# An antibody Fv against a peptidase C39 domain-containing protein

The target, a Candidatus Peregrinibacteria protein or one domain of it: MDRLPVRSSAQTENWLCGPMGLKMVMQYLGKRSHERKIARLARATQEYGTTGEGLIFAAKQYGFHEAHIRDHSTIDDIRTFIHNRRMPVIVDYWSGDDGHYSVVTGIDDEDDENIHFQDPALGHECSWPINDFLRNWFDFETPYLVNKEDIILQRMIVLQNHITQTRTDIQKTLS

The starting Fv: VH: QVQLQESGPGLVAPSQSLSITCTVSGFSLTRYIINWVRQPPGKGLEWLGMIIGIDIAFYNSALKSRLSISKDNSKSQVFLKMNSLHTDDTARYYCARGERKGMGYWGQGTTLTVSS VL: DIVLTQSPASLSASVGETVTITCRASGNLVYLVAWYQQKQGKSPQLLVYYAKLLADGVPSRFSGSGSGTQYSLKINSLQPEDFGSYYCQHKGLIQRTFGGGTKLEIK

In silico complex, binder last:
Amino acid sequence: MDRLPVRSSAQTENWLCGPMGLKMVMQYLGKRSHERKIARLARATQEYGTTGEGLIFAAKQYGFHEAHIRDHSTIDDIRTFIHNRRMPVIVDYWSGDDGHYSVVTGIDDEDDENIHFQDPALGHECSWPINDFLRNWFDFETPYLVNKEDIILQRMIVLQNHITQTRTDIQKTLS
Amino acid sequence: QVQLQESGPGLVAPSQSLSITCTVSGFSLTRYIINWVRQPPGKGLEWLGMIIGIDIAFYNSALKSRLSISKDNSKSQVFLKMNSLHTDDTARYYCARGERKGMGYWGQGTTLTVSS
Amino acid sequence: DIVLTQSPASLSASVGETVTITCRASGNLVYLVAWYQQKQGKSPQLLVYYAKLLADGVPSRFSGSGSGTQYSLKINSLQPEDFGSYYCQHKGLIQRTFGGGTKLEIK
Repeated sequence: MDRLPVRSSAQTENWLCGPMGLKMVMQYLGKRSHERKIARLARATQEYGTTGEGLIFAAKQYGFHEAHIRDHSTIDDIRTFIHNRRMPVIVDYWSGDDGHYSVVTGIDDEDDENIHFQDPALGHECSWPINDFLRNWFDFETPYLVNKEDIILQRMIVLQNHITQTRTDIQKTLS
Repeated sequence: QVQLQESGPGLVAPSQSLSITCTVSGFSLTRYIINWVRQPPGKGLEWLGMIIGIDIAFYNSALKSRLSISKDNSKSQVFLKMNSLHTDDTARYYCARGERKGMGYWGQGTTLTVSS
Repeated sequence: DIVLTQSPASLSASVGETVTITCRASGNLVYLVAWYQQKQGKSPQLLVYYAKLLADGVPSRFSGSGSGTQYSLKINSLQPEDFGSYYCQHKGLIQRTFGGGTKLEIK
């Protein structure tokens, strides 16, 4: 199973998995960025980490105007982005005691196989059984973890729907 | 500073019920998981359960029928209740805060002796 | 439920030696593993979380590793303060299982 060539990067602090995930996807899409600037734009904090809305705002500041949150996503949605569109996506999921962001770089065809991540906490690729990922594919709205309605279900963050040509590529074609 | 402190009855007769209180300070119970762990004398750690959010608790499957965990966010307190005590329930009982880093903050524990 | 088998159950070593403690699981733990140190008469203290990340203030002579069903804690160049008991833990969604423990004693 081929993986999207997303370069690994390690978060510099334990609360920066969102900004680092965004940096890795933007680098894959050809946009240079820095974890600290992304963290400032997204209003990341040590106590609360980074909201999905914060990541979307940061992505749009870098020119990804289609950036959006998808809740109630499915494993097949991930397959569409990875296999058909060759677009890595960020997933928001439960990693033991807290929410976590990782970048999906691959997913196997069968549900009893694996999903593959660049994990900013590990600083390298890892794999989860798809069923284990699905059972953990939730988080809670921060800072208000008080109601069942605060549950974030099956969220992925998408910077753009399709790979697009750069401005430089368009200019070459016209000249 | 983050602190957790357990308080309980110390000595309880078999077949009775246990209630232990974990009082916390330095953080909000609405943001963090609180775990209960016990350690019988000379033995290893045994996870009892945890509470996350309102009305959401998870329990060690072997003990689930006898356990209840609840909390009062306004009093910064978490409660462990255990029914039908046996002498094998003699242990030191800890509460611990869960976070991204695991159980990084522990109370000093309170000892329960179950004896006639 | 996941079963953790921790080995060895006890270990004697001298200051300056390097030791490794192993935690084997009945199923894939997906890096959701923590390691704790407990000194005699004290509460446990977190050493390693997410299989390989050191908790704040933990010396770099400690390291965690592993994947799938087998994880390890390595202590390089043992110091006098490292003697005590060590526990692995799986941080599952609804169950948080501890290993049986390893007692590390000075030789």

The site is mostly loops and strands. It offers the acidic pair Asp97 and Asp98, with hydrophobic surfaces around Leu122, Trp128, Phe138 and Phe140. Binder residues carry H: for the heavy chain or L: for the light, and target residues have no prefix. Numbering is sequential along each chain.

Every structure and outcome here is a model's prediction, and no binding has been measured. Each step is compared with the reference, the best design so far, and its replacement is kept only if it improves on that design.

## The central loop and its flanks

What happens with serine in place of H:Glu99? The design ranks far worse. The glutamate's backbone hydrogen-bonds to Asp97, whereas the variant cannot be placed reliably on the target. Serine has the same backbone, so that bond alone does not explain the result.

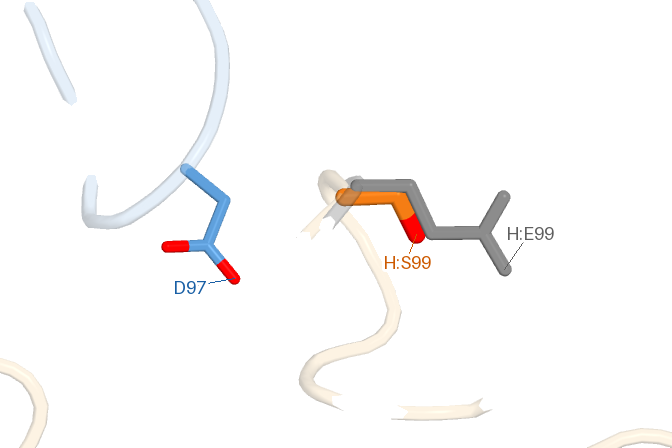
Serine in place of H:Glu99 beside Asp97, with the old side chain gray, the new one orange and the target's residues blue. Only one of the repeated predictions is pictured each time, with dashes for its possible hydrogen bonds; the text goes by what most predictions agree on, which may be fewer bonds.

How about arginine in place of L:Asn28? The modelled interaction gets much weaker. Asparagine rests against Pro129, but with arginine the model finds no convincing binding mode. A long, charged side chain may be hard to accommodate beside the proline ring.

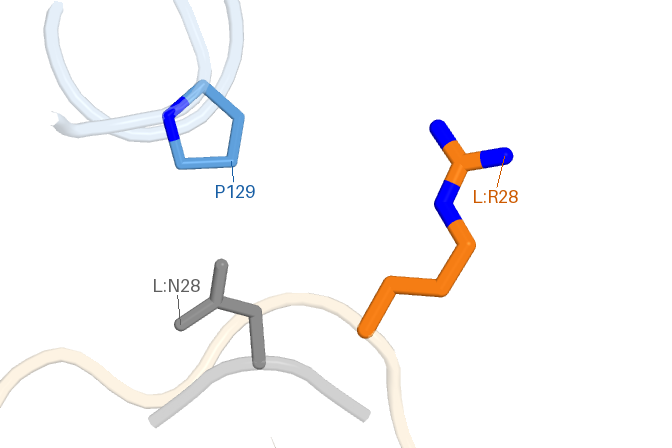
Arginine in place of L:Asn28 near Pro129, with the variant laid onto the earlier design's pose.

What does threonine do in place of L:Leu32? It is predicted to be very damaging. Leucine lies against Ser95, and without it the docking becomes uncertain. Threonine is shorter, more polar and branched near the backbone, so it probably fills this space poorly.

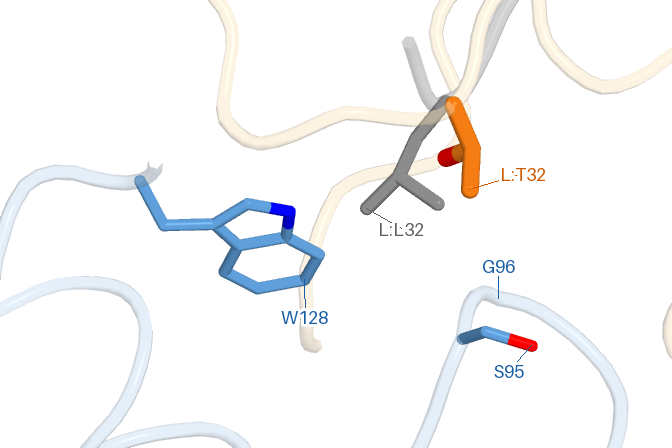
Threonine in place of L:Leu32 near Ser95, Gly96 and Trp128, overlaid on the earlier design's pose.

Does leucine in place of H:Ile33 make a difference? The variant is far inferior by the score. Isoleucine presses against Asp97, while its isomer yields no dependable complex. With size and hydrophobicity conserved, side-chain shape is the likely cause.

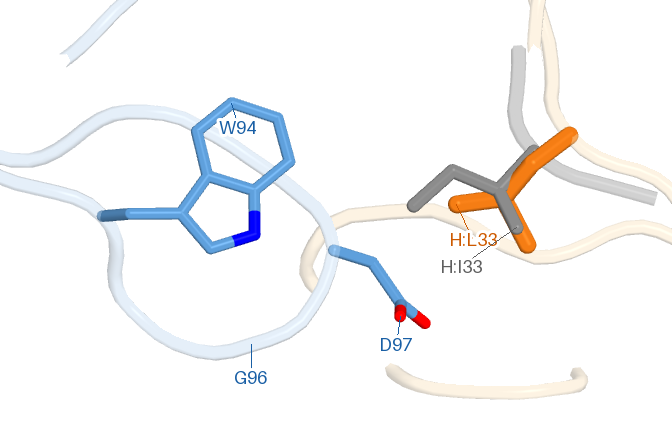
Leucine in place of H:Ile33, with Trp94, Gly96 and Asp97.

And tyrosine in place of L:Leu93? This is expected to be a much weaker binder. Leucine makes a hydrophobic contact with Phe138, but the variant has no trustworthy placement. A rigid ring may need more room than this spot offers.

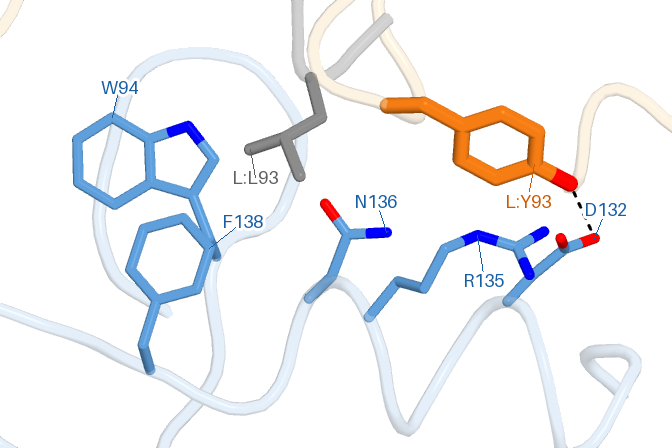
Tyrosine in place of L:Leu93, with Trp94, Asn136 and Phe138.

What follows from serine in place of L:Tyr31? The design ranks much worse. The tyrosine ring covers Leu122 and Cys126, and with serine the model cannot settle on an arrangement. So small a side chain presumably leaves that nonpolar patch exposed.

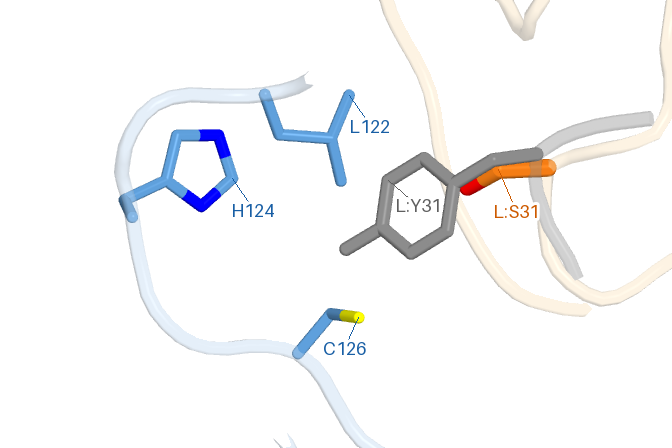
Serine in place of L:Tyr31, with Leu122, His124 and Cys126.

How does arginine fare in place of L:Lys91? It is predicted to be advantageous, and the variant becomes the reference. Lysine lies against Gly96 and Asp97 and forms a salt bridge with the aspartate. Arginine gives up the packing but keeps the bridge, perhaps with better geometry, since its flat guanidinium group pairs well with a carboxylate.

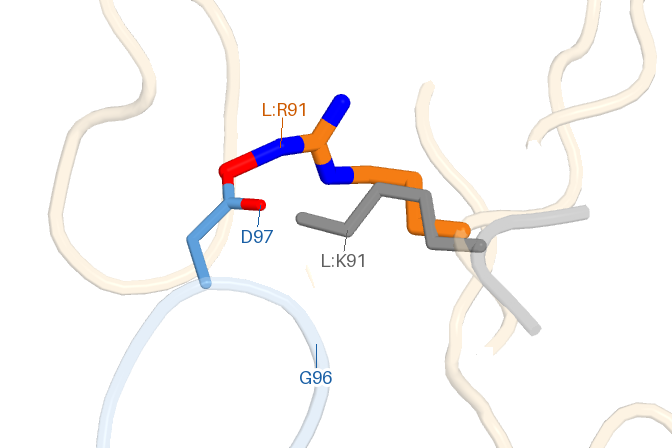
Arginine in place of L:Lys91, with Gly96 and Asp97.

## The heavy-chain side

With L:Arg91 carried forward, what comes of tyrosine in place of H:Arg31? The modelled interaction weakens sharply. Arginine lies along Glu47 and Tyr48, whereas the variant has no credible docked position. Losing a flexible, positive side chain in acidic surroundings is a plausible reason.

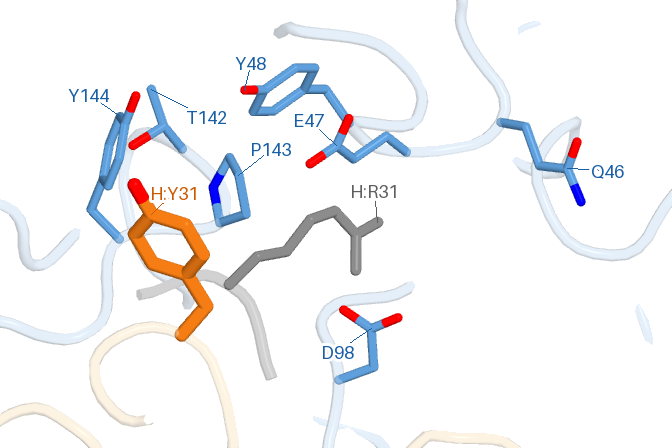
Tyrosine in place of H:Arg31, with Glu47, Tyr48 and Asp98.

What about threonine in place of H:Ile52? The result is far inferior by the score. Isoleucine sits against Phe140, and with threonine the complex is left in doubt. Both branch near the backbone, which suggests that the aromatic ring needs isoleucine's larger nonpolar surface.

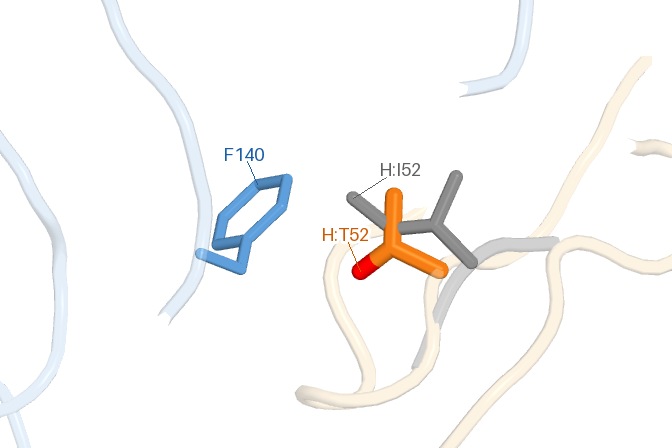
Threonine in place of H:Ile52, beside Phe140.

What does serine in place of H:Glu99 do in the present reference? This time the design ranks better and takes over as the reference. Here the glutamate only grazes Asp97, and serine likewise brushes Asp97 and Asp98. New contacts appear elsewhere: H:Thr30 with Tyr144, H:Ile56 with Phe140, and H:Arg100 with Asn14.

Removing a negative charge near two aspartates may help, but that cannot be the whole story, because the same replacement ranks far worse in the starting design. The two backgrounds differ only at L:91, so the effect appears to depend on that residue.

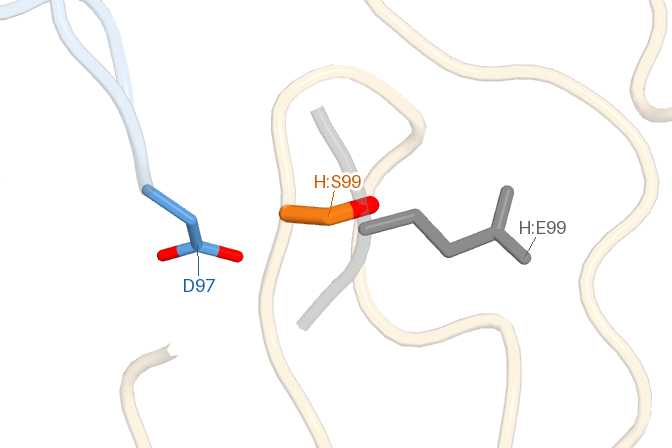
Serine in place of H:Glu99, beside Asp97.

## Around Trp128, Asp98 and His124

With H:Ser99 also kept, what is the effect of asparagine in place of L:Val30? The modelled interaction gets stronger, giving a new reference. Asparagine preserves valine's contact with Trp128 and adds a hydrogen bond to Asp132, which valine's side chain cannot make. That bond plausibly outweighs the loss of H:Thr30's contact with Tyr144 and of H:Arg100's hydrogen bond to the Gly99 backbone.

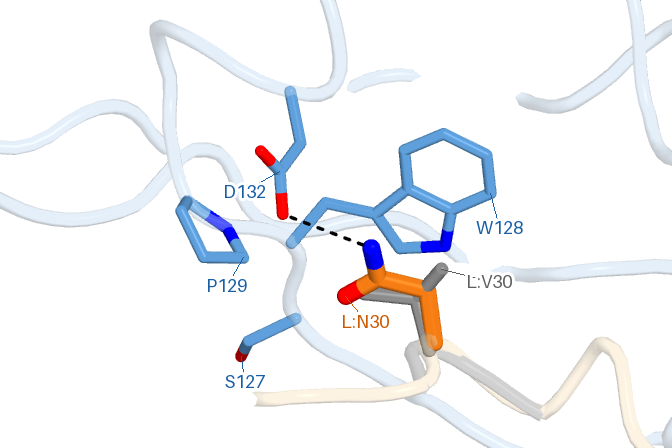
Asparagine in place of L:Val30, with Trp128, Pro129 and Asp132.

Where does tyrosine in place of H:Arg100 lead? It gives what is expected to be a weaker binder. Arginine nestles against Asn14, Trp15 and Asp98 and forms a salt bridge with that aspartate. Tyrosine merely skims Ser95, Asp97 and Asp98, so the loss of both charge pairing and close fit probably accounts for the drop.

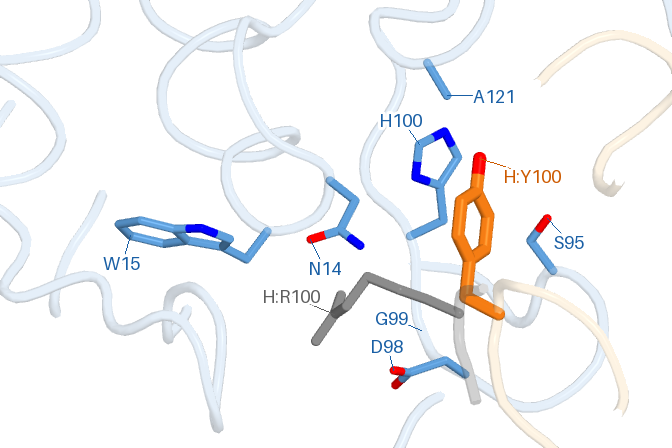
Tyrosine in place of H:Arg100, with Asn14, Trp15, Ser95 and Asp98.

Does leucine in place of L:Lys52 matter? It is predicted to be tolerated, ranking about the same, and the reference keeps lysine. Both side chains touch Leu122, but only lysine hydrogen-bonds to His124. That bond seems to add little, or else leucine's hydrophobic contact makes up for it.

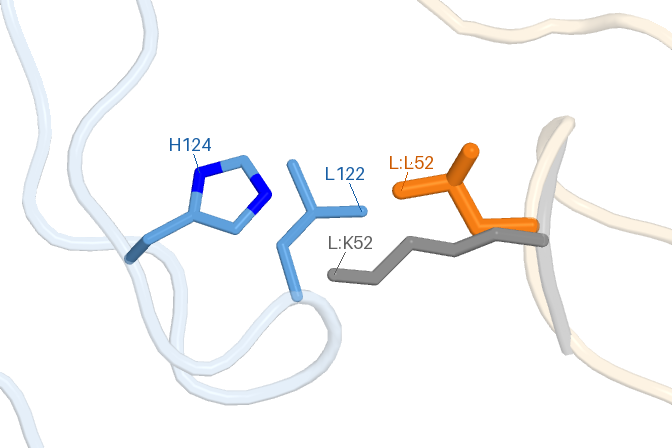
Leucine in place of L:Lys52, with Leu122 and His124.

## Trp94, Ser95 and the Leu145 loop

What happens with isoleucine in place of L:Leu32? The design ranks worse. Both residues meet Ser95 and Trp128, so the local contacts do not explain it. Farther off, H:Ser99 gains a backbone hydrogen bond to Asp97 while H:Thr30 loses its main-chain bond with Leu145, suggesting that the new shape slightly reseats the Fv.

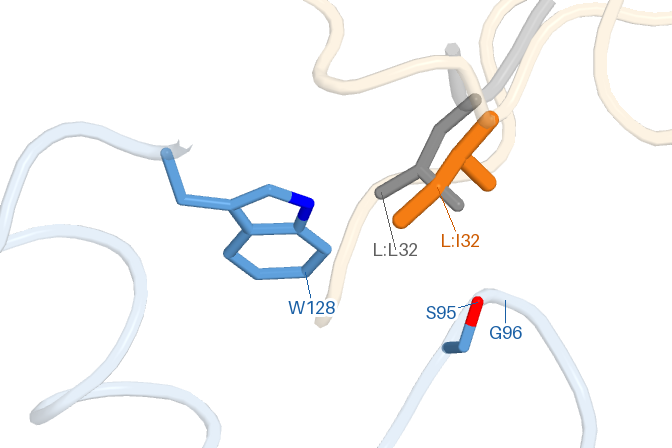
Isoleucine in place of L:Leu32, with Ser95, Gly96 and Trp128.

And glycine in place of L:Leu32? The modelled interaction gets weaker. Glycine makes no lasting contact, and the Fv shifts on the target. H:Ile52 reaches Trp94, and H:Ile56 and H:Phe58 reach Phe138, but H:Arg31 loses its hydrogen bond to the Glu47 backbone, its contact with Tyr48 and its salt bridge with Asp98. Taken with threonine and isoleucine, this suggests that leucine's size and shape help position the whole binder.

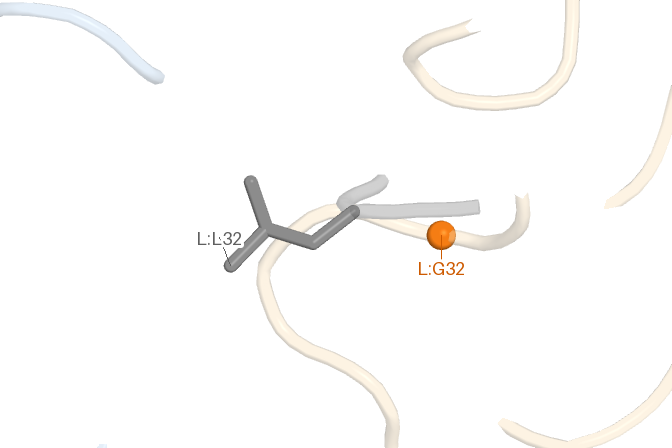
Glycine in place of L:Leu32, with the old binder laid onto the new pose and no target residue close enough to draw.

How does phenylalanine do in place of H:Ile33? It is inferior by the score. The ring touches Trp94 and Asp97 just as isoleucine does, while H:Ile54 gains contact with Val146 and H:Ser99 a backbone hydrogen bond to Asp97. These contacts leave the decline unexplained, though the leucine result also points to a preference for isoleucine's shape.

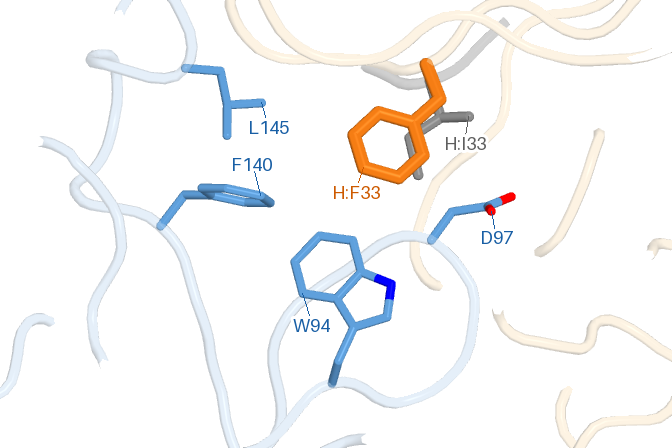
Phenylalanine in place of H:Ile33, with Trp94, Asp97, Phe140 and Leu145.

What of phenylalanine in place of H:Leu29? The ranking is essentially unchanged, and leucine stays. Leucine hardly reaches Leu145, and phenylalanine has no persistent target contact. Neighbouring H:Thr30 loses its main-chain bond with Leu145 and its contact with Val146, apparently at little cost.

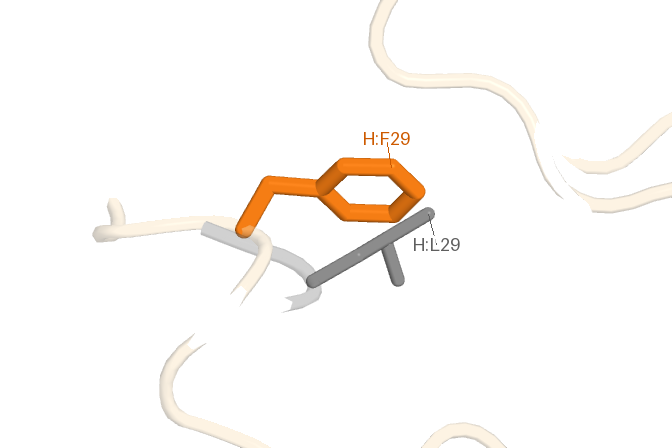
Phenylalanine in place of H:Leu29, with no target residue close enough to draw.

## The complete interface

The best design combines L:Arg91, H:Ser99 and L:Asn30. It ranks far better than the start, and its interface is predicted with confidence.

Its sequence: VH: QVQLQESGPGLVAPSQSLSITCTVSGFSLTRYIINWVRQPPGKGLEWLGMIIGIDIAFYNSALKSRLSISKDNSKSQVFLKMNSLHTDDTARYYCARGSRKGMGYWGQGTTLTVSS VL: DIVLTQSPASLSASVGETVTITCRASGNLNYLVAWYQQKQGKSPQLLVYYAKLLADGVPSRFSGSGSGTQYSLKINSLQPEDFGSYYCQHRGLIQRTFGGGTKLEIK

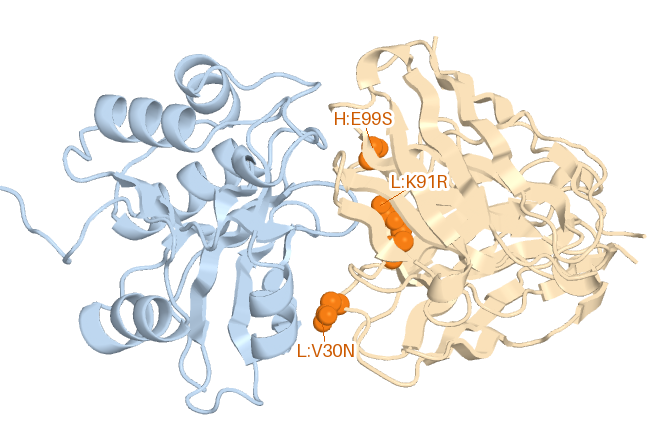
The whole final complex, with the target pale blue, the binder pale orange and side chains that differ from the start as orange spheres.

So what does this target want? The predictions favor positive charge around its acidic loop: L:Arg91 and L:Arg96 pair with Asp97, and H:Arg31 and H:Arg100 with Asp98. A small, neutral serine is favored at H:99, though only in the background containing L:Arg91. At L:30, they favor an amide that can lie against Trp128 while hydrogen-bonding to Asp132.

Around these polar contacts, the predictions favor closely fitted, largely nonpolar side chains: L:Leu32 against Ser95 and Trp128, H:Ile33 against Trp94 and Asp97, H:Ile52 on Phe140, L:Leu93 on Phe138, and the L:Tyr31 ring over Leu122 and Cys126. Position L:28 prefers asparagine to arginine, while L:52 and H:29 each allow some variation.

The predictions argue against trading H:Arg31 or H:Arg100 for tyrosine, and against shrinking, enlarging or reshaping the fitted side chains, even by swapping leucine and isoleucine. Several of those preferences rest on the starting design alone, and H:99 shows that a replacement can behave differently once another position has changed.